The target is a potassium transporter from Nocardia, a member of a broad class of proteins that move potassium ions across cell membranes; the chain used here may be just one domain of it. The binder is a 70-residue minibinder. All the structures and outcomes below are computed, not measured, and no experiment has yet tested whether any of these designs binds.

Target sequence: MDLTLKTETFGQDDQSWLASAEGTDRARTITLDLSTFAGADYTDGYLKSGWTLRKLGSGKYGKRSDGDTEAIAGHLLTAVRVPTGATKVAGALLWHGAVYAAKVPNPPNAAGQATAKAVSYF

Starting binder sequence: SSRRLRFLLNVIREALEFYEEGELTEEYVVDQIIDLMRAFRLMGAVEEVLEVLRNYPSIRRKFKRRMGLN

Folding the sequences together gives this model.
């Protein structure tokens, strides 16, 4: 019996960075700005779920690094296939919920975690 | 759940807007639809997806082929 299907890896994506299911039913559709990511950020042509995101002045969402001044807007809820030649792509934002900070692709430091208004870090 | 279904359909509509702008290919949109259906465990939401695709016959046909439909 394959019990891994019951732990809910959501298709091709490992969501072990989620500390609870809270907020996963309330995700927002967002536009990802692909210029904020580099080729080293991709895994087999995907952006893995869990990426710490910031809201940009354009209204799109991008990779957040610990040196960025923008608050954590949330985390990429589902992995996104990286389109060839595109500058943007649709994605899902977890804006409210519970997250294992060390398990996301770009773990935020304590100062970054304190900027998140609706995410609890463990 | 119905929230996950509404969310899925909203992301598909956004992907179609990007396709109309020339940002995404038909193949990418079909891939992303299926990726999201799997991620949200909504593989049974075929009729709802086909309705969103009603005005995109080429994408709709490719999606049906990928889902094993006529």
């Amino acid at each position: 019996m394959d019990l891994t299907l019951k732990t809910e890896t959501f298709g091709q994506d490992d969501q072990s960075w989620l500390a609870s299911a809270e907020g996963t039913d309330r995700a927002r559709t967002i536009t990802l700005d692909l210029s904020t990511f580099a080729g080293a950020d991709y895994t087999d042509g995907y952006l893995k779920s869990g990426w710490t995101l910031r809201k940009l002045g354009s209204g799109k969402y991008g990779k957040r690094s610990d040196g960025d001044t923008e608050a954590i807007a949330g985390h990429l809820l589902t992995a996104v296939r990286v389109p060839t030649g595109a500058t943007k792509v649709a994605g899902a934002l977890l804006w409210h919920g519970a997250v294992y900070a060390a398990k996301v692709p770009n773990p935020p430091n304590a100062a970054g975690q304190a900027t998140a208004k609706a995410v609890s870090y463990f | 759940s119905s929230r996950r279904l509404r969310f899925l359909l909203n992301v598909i509509r956004e992907a179609l807007e990007f396709y109309e702008e020339g940002e995404l290919t038909e193949e990418y949109v079909v891939d992303q639809i299926i990726d999201l259906m799997r991620a949200f465990r909504l593989m049974g939401a075929v009729e709802e997806v086909l309705e969103v695709l009603r005005n995109y016959p080429s994408i709709r046909r490719k999606f049906k082929r990928r889902m094993g439909l006529n």

The site is built mainly from two target strands, Arg28 to Thr31 and Lys88 to Ala92, with loops around them that supply Phe10, Asp25, Arg26, Tyr46, Thr78, Arg81 and Pro83. It mixes small and nonpolar surface with several positive charges. The binder covers it with two helices and the loop between them. Helix 1 runs along the strands through Phe7, Val11, Glu14 and Phe18. In the loop, Glu23 and Leu24 meet Thr87, Lys88 and Pro83, while helix 2 brings Tyr28, Asp31 and Asp35 to Arg81. Each trial below alters the current lead, which at first is the starting design.

Problem: Asn10 sits on helix 1 of the binder and makes only slight contact with target Thr29. What happens with p.Asn10Ser, which swaps it for a shorter polar residue?

Solution: Predicted binding is improved, and the change is carried forward. Ser10 now hydrogen-bonds to target Thr29, although Ala39 on helix 2 loses its contact with target Phe10. A small hydroxyl side chain probably suits this spot beside a threonine better than the longer amide.

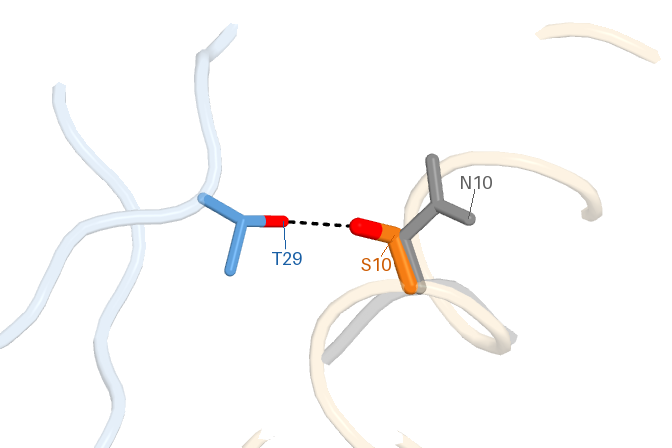
Close-up of p.Asn10Ser beside target Thr29, with the old side chain in gray, the new one in orange and the target residue in blue. Throughout, dashed lines are the polar contacts of just the one model drawn; only those that persist from model to model count as bonds in the text.

Problem: Two helix 1 residues change together: p.Glu14Ala and p.Phe18Glu. Glu14 lies against target Thr29 and Ala90 and hydrogen-bonds to Thr31, while Phe18 covers Thr31, Lys88, Val89 and Ala90. Can a charge at 18 stand in for the aromatic ring while 14 is cut back?

Solution: The modelled interaction gets weaker, so the current lead keeps Glu14 and Phe18. Glu18 does form a salt bridge with target Lys88 and a hydrogen bond to Thr31, but Ala14 has little contact left. The likely cost is lost nonpolar cover and a lost polar contact, though the pair can't be separated.

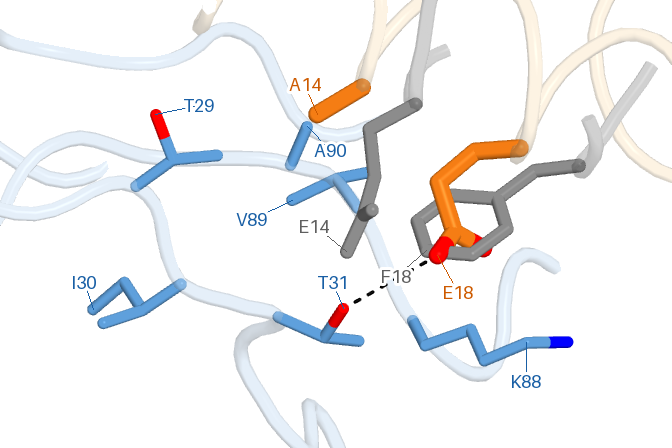
Close-up of p.Phe18Glu and p.Glu14Ala near target Thr29, Ile30, Thr31, Lys88, Val89 and Ala90.

Problem: Glu21, near the end of helix 1, forms a salt bridge with target Lys88. Leu36, on helix 2, only grazes Thr78. How does the interface respond to p.Glu21Val and p.Leu36Lys together?

Solution: Predicted binding is sharply reduced, and neither change is kept. The model no longer places the binder reliably, so the new side chains have no contacts worth reading. Losing the negative charge opposite Lys88 may well contribute, but the trial can't divide the blame between the two positions.

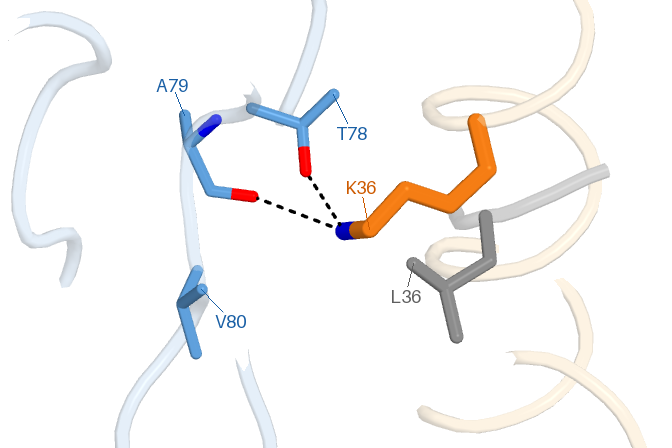
Close-up of p.Leu36Lys near target Thr78, Ala79 and Val80.

Problem: Here two larger aromatics come in, p.Val11Tyr and p.Glu23Trp. Val11 rests on target Thr29 and Ala90. Glu23, in the loop, hydrogen-bonds to Thr87, both side chain and backbone, and lies along Lys88. Is there room for the extra bulk?

Solution: The predicted loss is large, and the current lead stands. No trustworthy placement emerges for the altered binder. The added size is one plausible cause, and the loss of the acid at 23 is another; with both changes present, neither can be singled out.

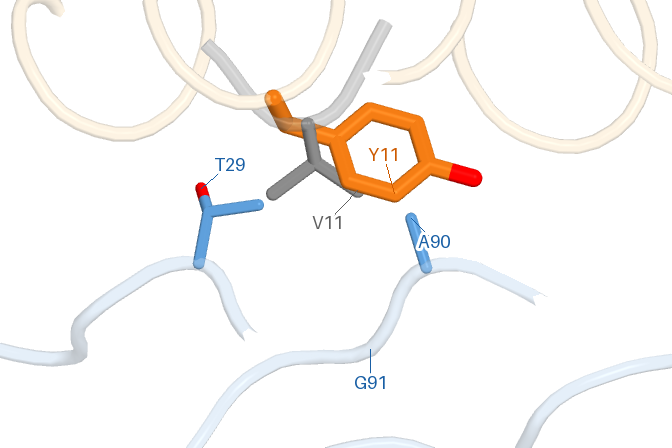
Close-up of p.Val11Tyr near target Thr29, Ala90 and Gly91.

Problem: Leu24 follows Glu23 in the loop and lies against target Pro83. What does p.Leu24Ala, which trims away most of that side chain, do to the interface?

Solution: The modelled interaction gets much weaker, and Leu24 stays. The binder's predicted position becomes unreliable, leaving no new contacts to describe. Since this is the only change, the result points to position 24 itself: alanine is probably too small to replace the nonpolar contact with Pro83.

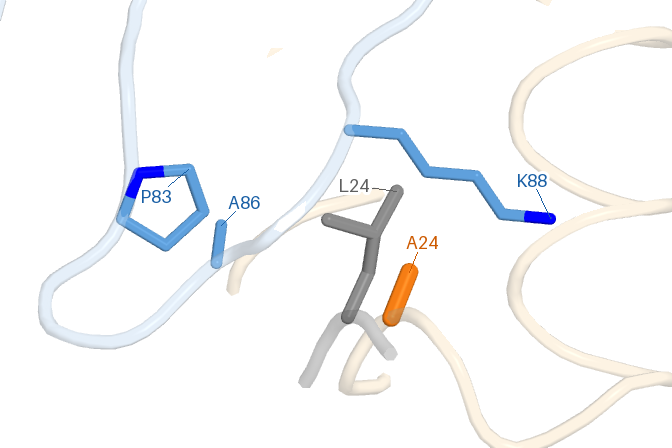
Close-up of p.Leu24Ala near target Pro83, Ala86 and Lys88.

Problem: Position 11 changes again, this time by a modest step in size, with p.Val11Ile. Alongside it comes p.Asn55Asp, in a loop with no steady contact with the target. Val11 touches target Thr29 and Ala90. Does the pair matter?

Solution: It does: predicted binding is improved, and both changes join the current lead. Ile11 keeps its contact with Thr29 but not the one with Ala90, and Asp55 still touches nothing steadily. The contacts therefore don't explain the gain, and it can't be assigned to either change.

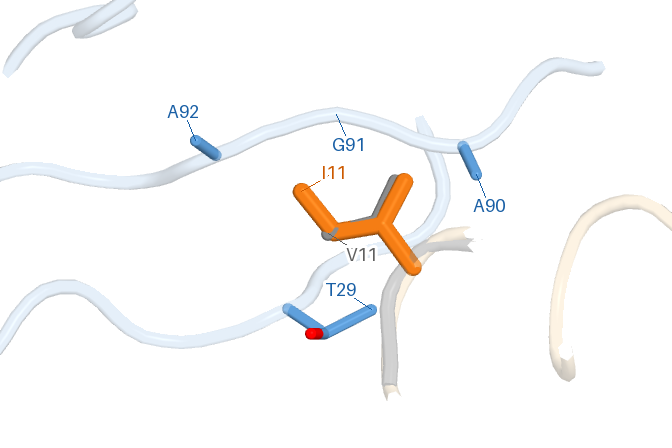
Close-up of p.Val11Ile near target Thr29, Ala90, Gly91 and Ala92.

Problem: Arg3, near the start of helix 1, forms a salt bridge with target Asp25 but also sits close to Arg26, a like charge. Phe18 covers Thr31, Lys88, Val89 and Ala90. How do p.Arg3Phe and p.Phe18Leu fare together?

Solution: The modelled interaction gets stronger, and both changes are carried forward. Phe3 now lies against Asp25, Arg26 and Ala27, and Leu18 keeps Thr31, Lys88 and Val89. Elsewhere, Glu23 gains a hydrogen bond to the backbone of Lys88, while Ala39 loses Thr78. Removing the Arg3–Arg26 repulsion may help, but the two changes share the credit.

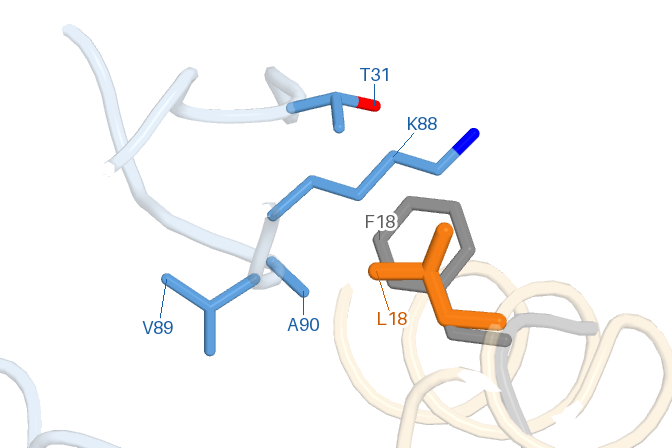
Close-up of p.Phe18Leu near target Thr31, Lys88, Val89 and Ala90.

Problem: Arg4 is next to Phe3 on helix 1 but has no steady contact with the target. Does its positive charge matter? The change is p.Arg4Gln.

Solution: Predicted binding is essentially unchanged, and the current lead keeps Arg4. Gln4 makes no steady contact either, though neighbouring Phe3 loses its touch on target Ala27. A side chain that reaches nothing on the target probably has little direct influence.

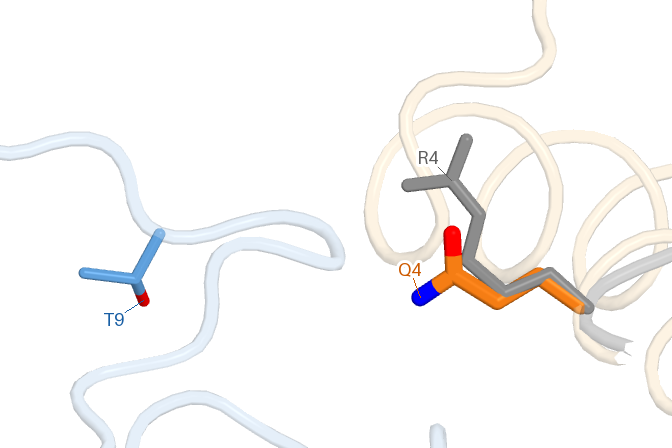
Close-up of p.Arg4Gln, with target Thr9 drawn.

Problem: Ala15 on helix 1 lightly touches target Ala90, and Arg41, in the loop after helix 2, has no steady target contact. What follows from p.Ala15Ser with p.Arg41Glu?

Solution: Predicted binding is reduced, and both original residues stay. Yet Ser15 makes the same slight contact as before, and Glu41 still reaches nothing steadily. The listed contacts offer no explanation, and the trial doesn't show which change is responsible.

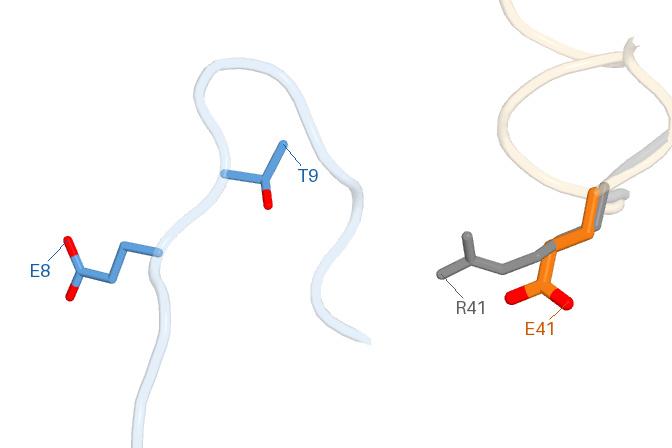
Close-up of p.Arg41Glu, with target Glu8 and Thr9 drawn.

Problem: Arg38, on helix 2, makes no steady contact with the target. Would p.Arg38Lys, which keeps the positive charge on a different side chain, alter anything?

Solution: The prediction barely moves, so Arg38 remains in the current lead. Lys38 does pick up a contact with target Phe10, but that brings no visible benefit. Keeping the same charge may be why so little changes.

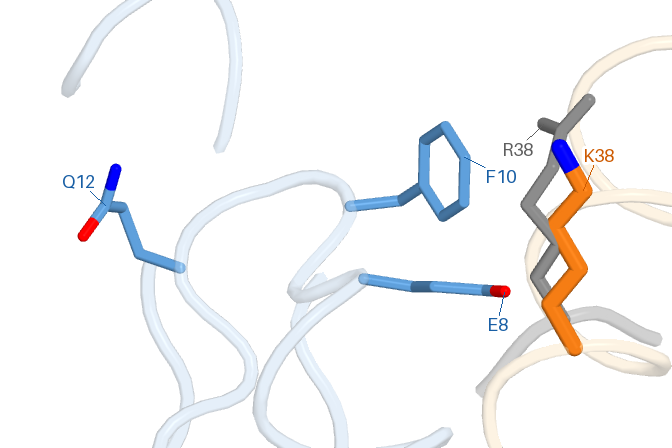
Close-up of p.Arg38Lys near target Glu8, Phe10 and Gln12.

Problem: Leu18 now covers target Thr31, Lys88 and Val89. Can the same patch take the much larger ring system of p.Leu18Trp?

Solution: Predicted binding drops sharply, and Leu18 is retained. The model can't settle on a dependable arrangement, so no contacts can be credited to Trp18. Phenylalanine was modelled here with good contacts earlier, so aromaticity alone is unlikely to be the trouble; tryptophan's size is the likelier one.

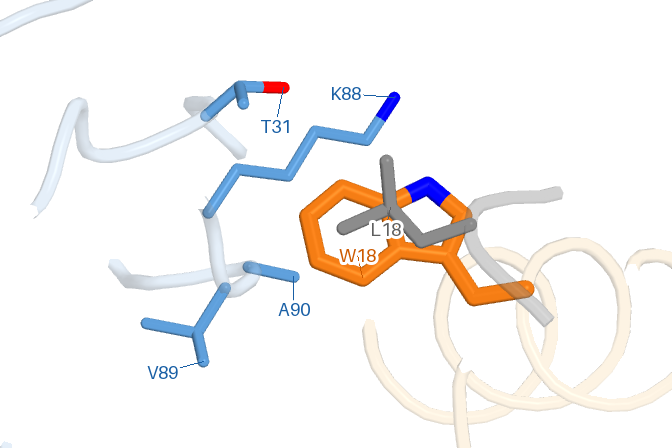
Close-up of p.Leu18Trp near target Thr31, Lys88, Val89 and Ala90.

Problem: Asp35 on helix 2 hydrogen-bonds to target Tyr46 and forms a salt bridge with Arg81. Ala15 only brushes Ala90. What do p.Ala15Val and p.Asp35Leu do as a pair?

Solution: The modelled interaction becomes far weaker, and neither change is adopted. Leu35 lies against Tyr46 but has no charge to offer Arg81. Asp31 takes up a salt bridge with Arg81, while Leu18 loses Thr31 and Glu23 loses its bond to the Lys88 backbone. The missing acid at 35 is a likely factor, though Val15 may add to the damage.

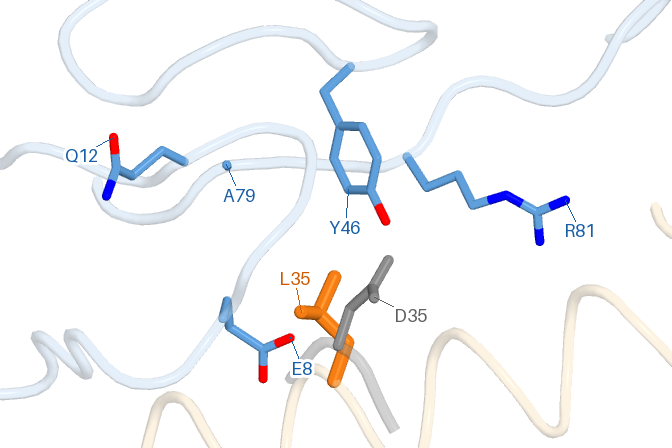
Close-up of p.Asp35Leu near target Glu8, Gln12, Tyr46, Ala79 and Arg81.

Problem: Now position 35 is tested alone, with p.Asp35Val. The aspartate still bonds to target Tyr46 and Arg81. Is a nonpolar side chain acceptable here if nothing else changes?

Solution: No: predicted binding again falls by a large margin, and Asp35 stays. Val35 contacts Phe10 instead, and Asp31 again forms a salt bridge with Arg81, but Tyr28 loses Val89 and Phe40 loses Thr78. The simplest inference is that a nonpolar residue can't replace the acid facing Arg81.

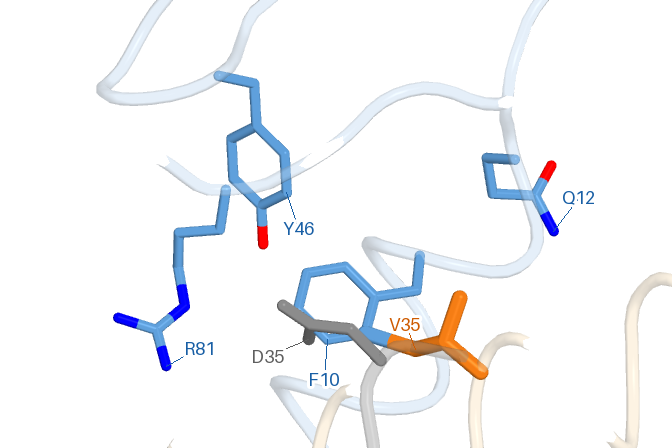
Close-up of p.Asp35Val near target Phe10, Gln12, Tyr46 and Arg81.

Problem: Glu23 hydrogen-bonds to target Thr87 and to the backbone of Thr87 and Lys88, and Asp35 holds Tyr46 and Arg81. What if both lose their charge, through p.Glu23Pro and p.Asp35Asn?

Solution: Predicted binding is reduced, and both acids remain. Pro23 only skims Gly85 and Ala86, and Asn35 just grazes Tyr46. Ile11 gains a backbone hydrogen bond to Thr29 and contacts with Ala90 and Gly91, which evidently don't make up the difference. Lost polar and charged contacts are the probable cause, with the share of each position unknown.

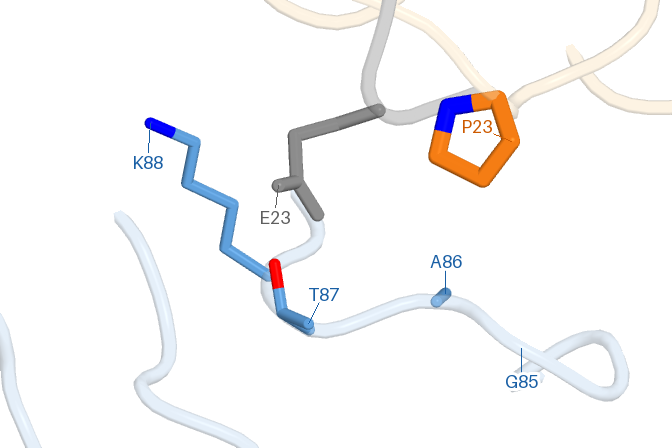
Close-up of p.Glu23Pro near target Gly85, Ala86, Thr87 and Lys88.

Problem: Ala15 has only a faint contact with target Ala90. Could p.Ala15Phe, by itself, turn it into a larger nonpolar one?

Solution: It does create contacts, with Val89 and Ala90, yet predicted binding is strongly reduced and Ala15 stays. Meanwhile Phe3 loses Ala27, Leu18 loses Thr31, and Glu23 loses its bond to the Lys88 backbone. The ring is probably too large here, displacing neighbours that matter more.

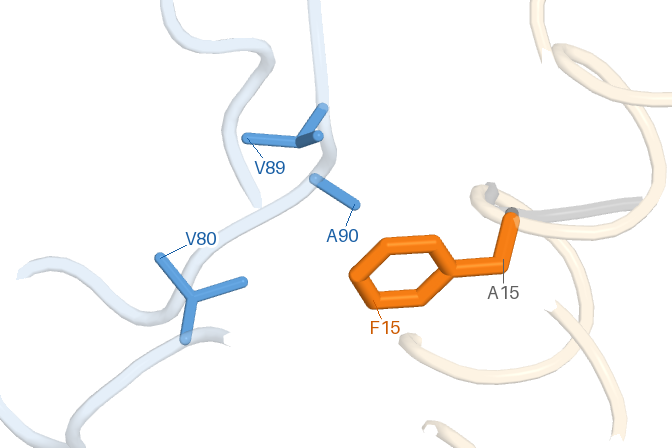
Close-up of p.Ala15Phe near target Val80, Val89 and Ala90.

Problem: Ile11 lies against target Thr29, while Arg4 still reaches nothing steadily. How much does the design depend on them when p.Arg4Ser and p.Ile11Ala come together?

Solution: The modelled interaction gets weaker, and the current lead is unchanged. Ala11 makes only faint contact with Thr29 and Ala90, Ser4 touches nothing steadily, and Leu18 loses Thr31. The smaller side chain at 11 is the likelier cause, but this pairing doesn't prove it.

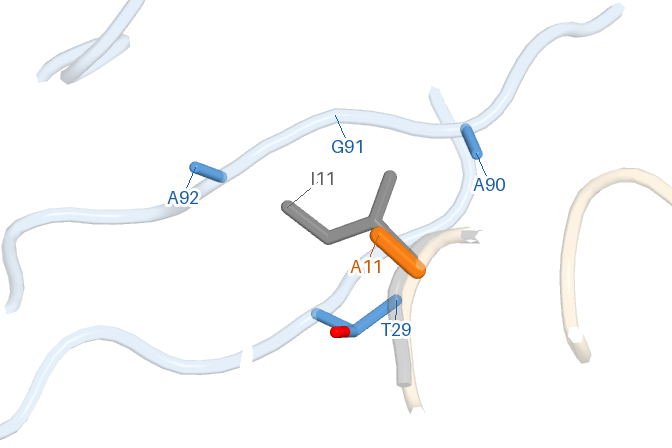
Close-up of p.Ile11Ala near target Thr29, Ala90, Gly91 and Ala92.

The best design overall is therefore the lead that carries p.Asn10Ser, p.Val11Ile, p.Asn55Asp, p.Arg3Phe and p.Phe18Leu. Its predicted binding is far better than that of the starting design, and its interface is modelled with confidence.

Final binder sequence: SSFRLRFLLSIIREALELYEEGELTEEYVVDQIIDLMRAFRLMGAVEEVLEVLRDYPSIRRKFKRRMGLN

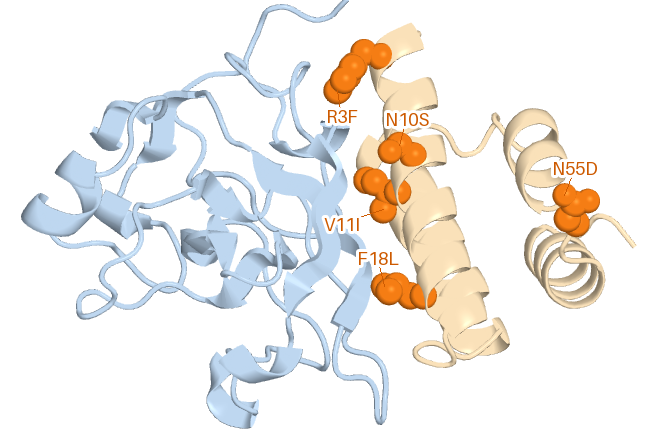
The whole final complex, with the target in pale blue, the binder in pale orange and the side chains that differ from the start as orange spheres.

What does this target want from a binder? The predictions favor a nonpolar helix 1 face along the two strands, with small polar residues where they fit. Serine at 10 is the clearest gain, because it was tested alone. Position 11 seems to want a mid-sized aliphatic residue, valine or isoleucine, since alanine and tyrosine both coincided with losses, though each arrived with a second change. Position 18 accepts leucine or phenylalanine but not tryptophan; glutamate did poorly there, in company with a change at 14. Phenylalanine at 3 looks favorable but was never separated from leucine at 18. Position 15 is best left as alanine: phenylalanine alone was costly, and serine and valine appeared only in losing pairs.

Around the positively charged Lys88 and Arg81, the predictions favor acids. Asp35 has the strongest support, because valine alone was very costly and both leucine and asparagine came with losses. Glu21 and Glu23 also look worth keeping, with less certainty, since their replacements were always paired with other changes. In the loop, Leu24 should keep its bulk against Pro83. What to avoid is oversized side chains at 15 and 18, nonpolar residues at 35, and the assumption that any new contact is a gain.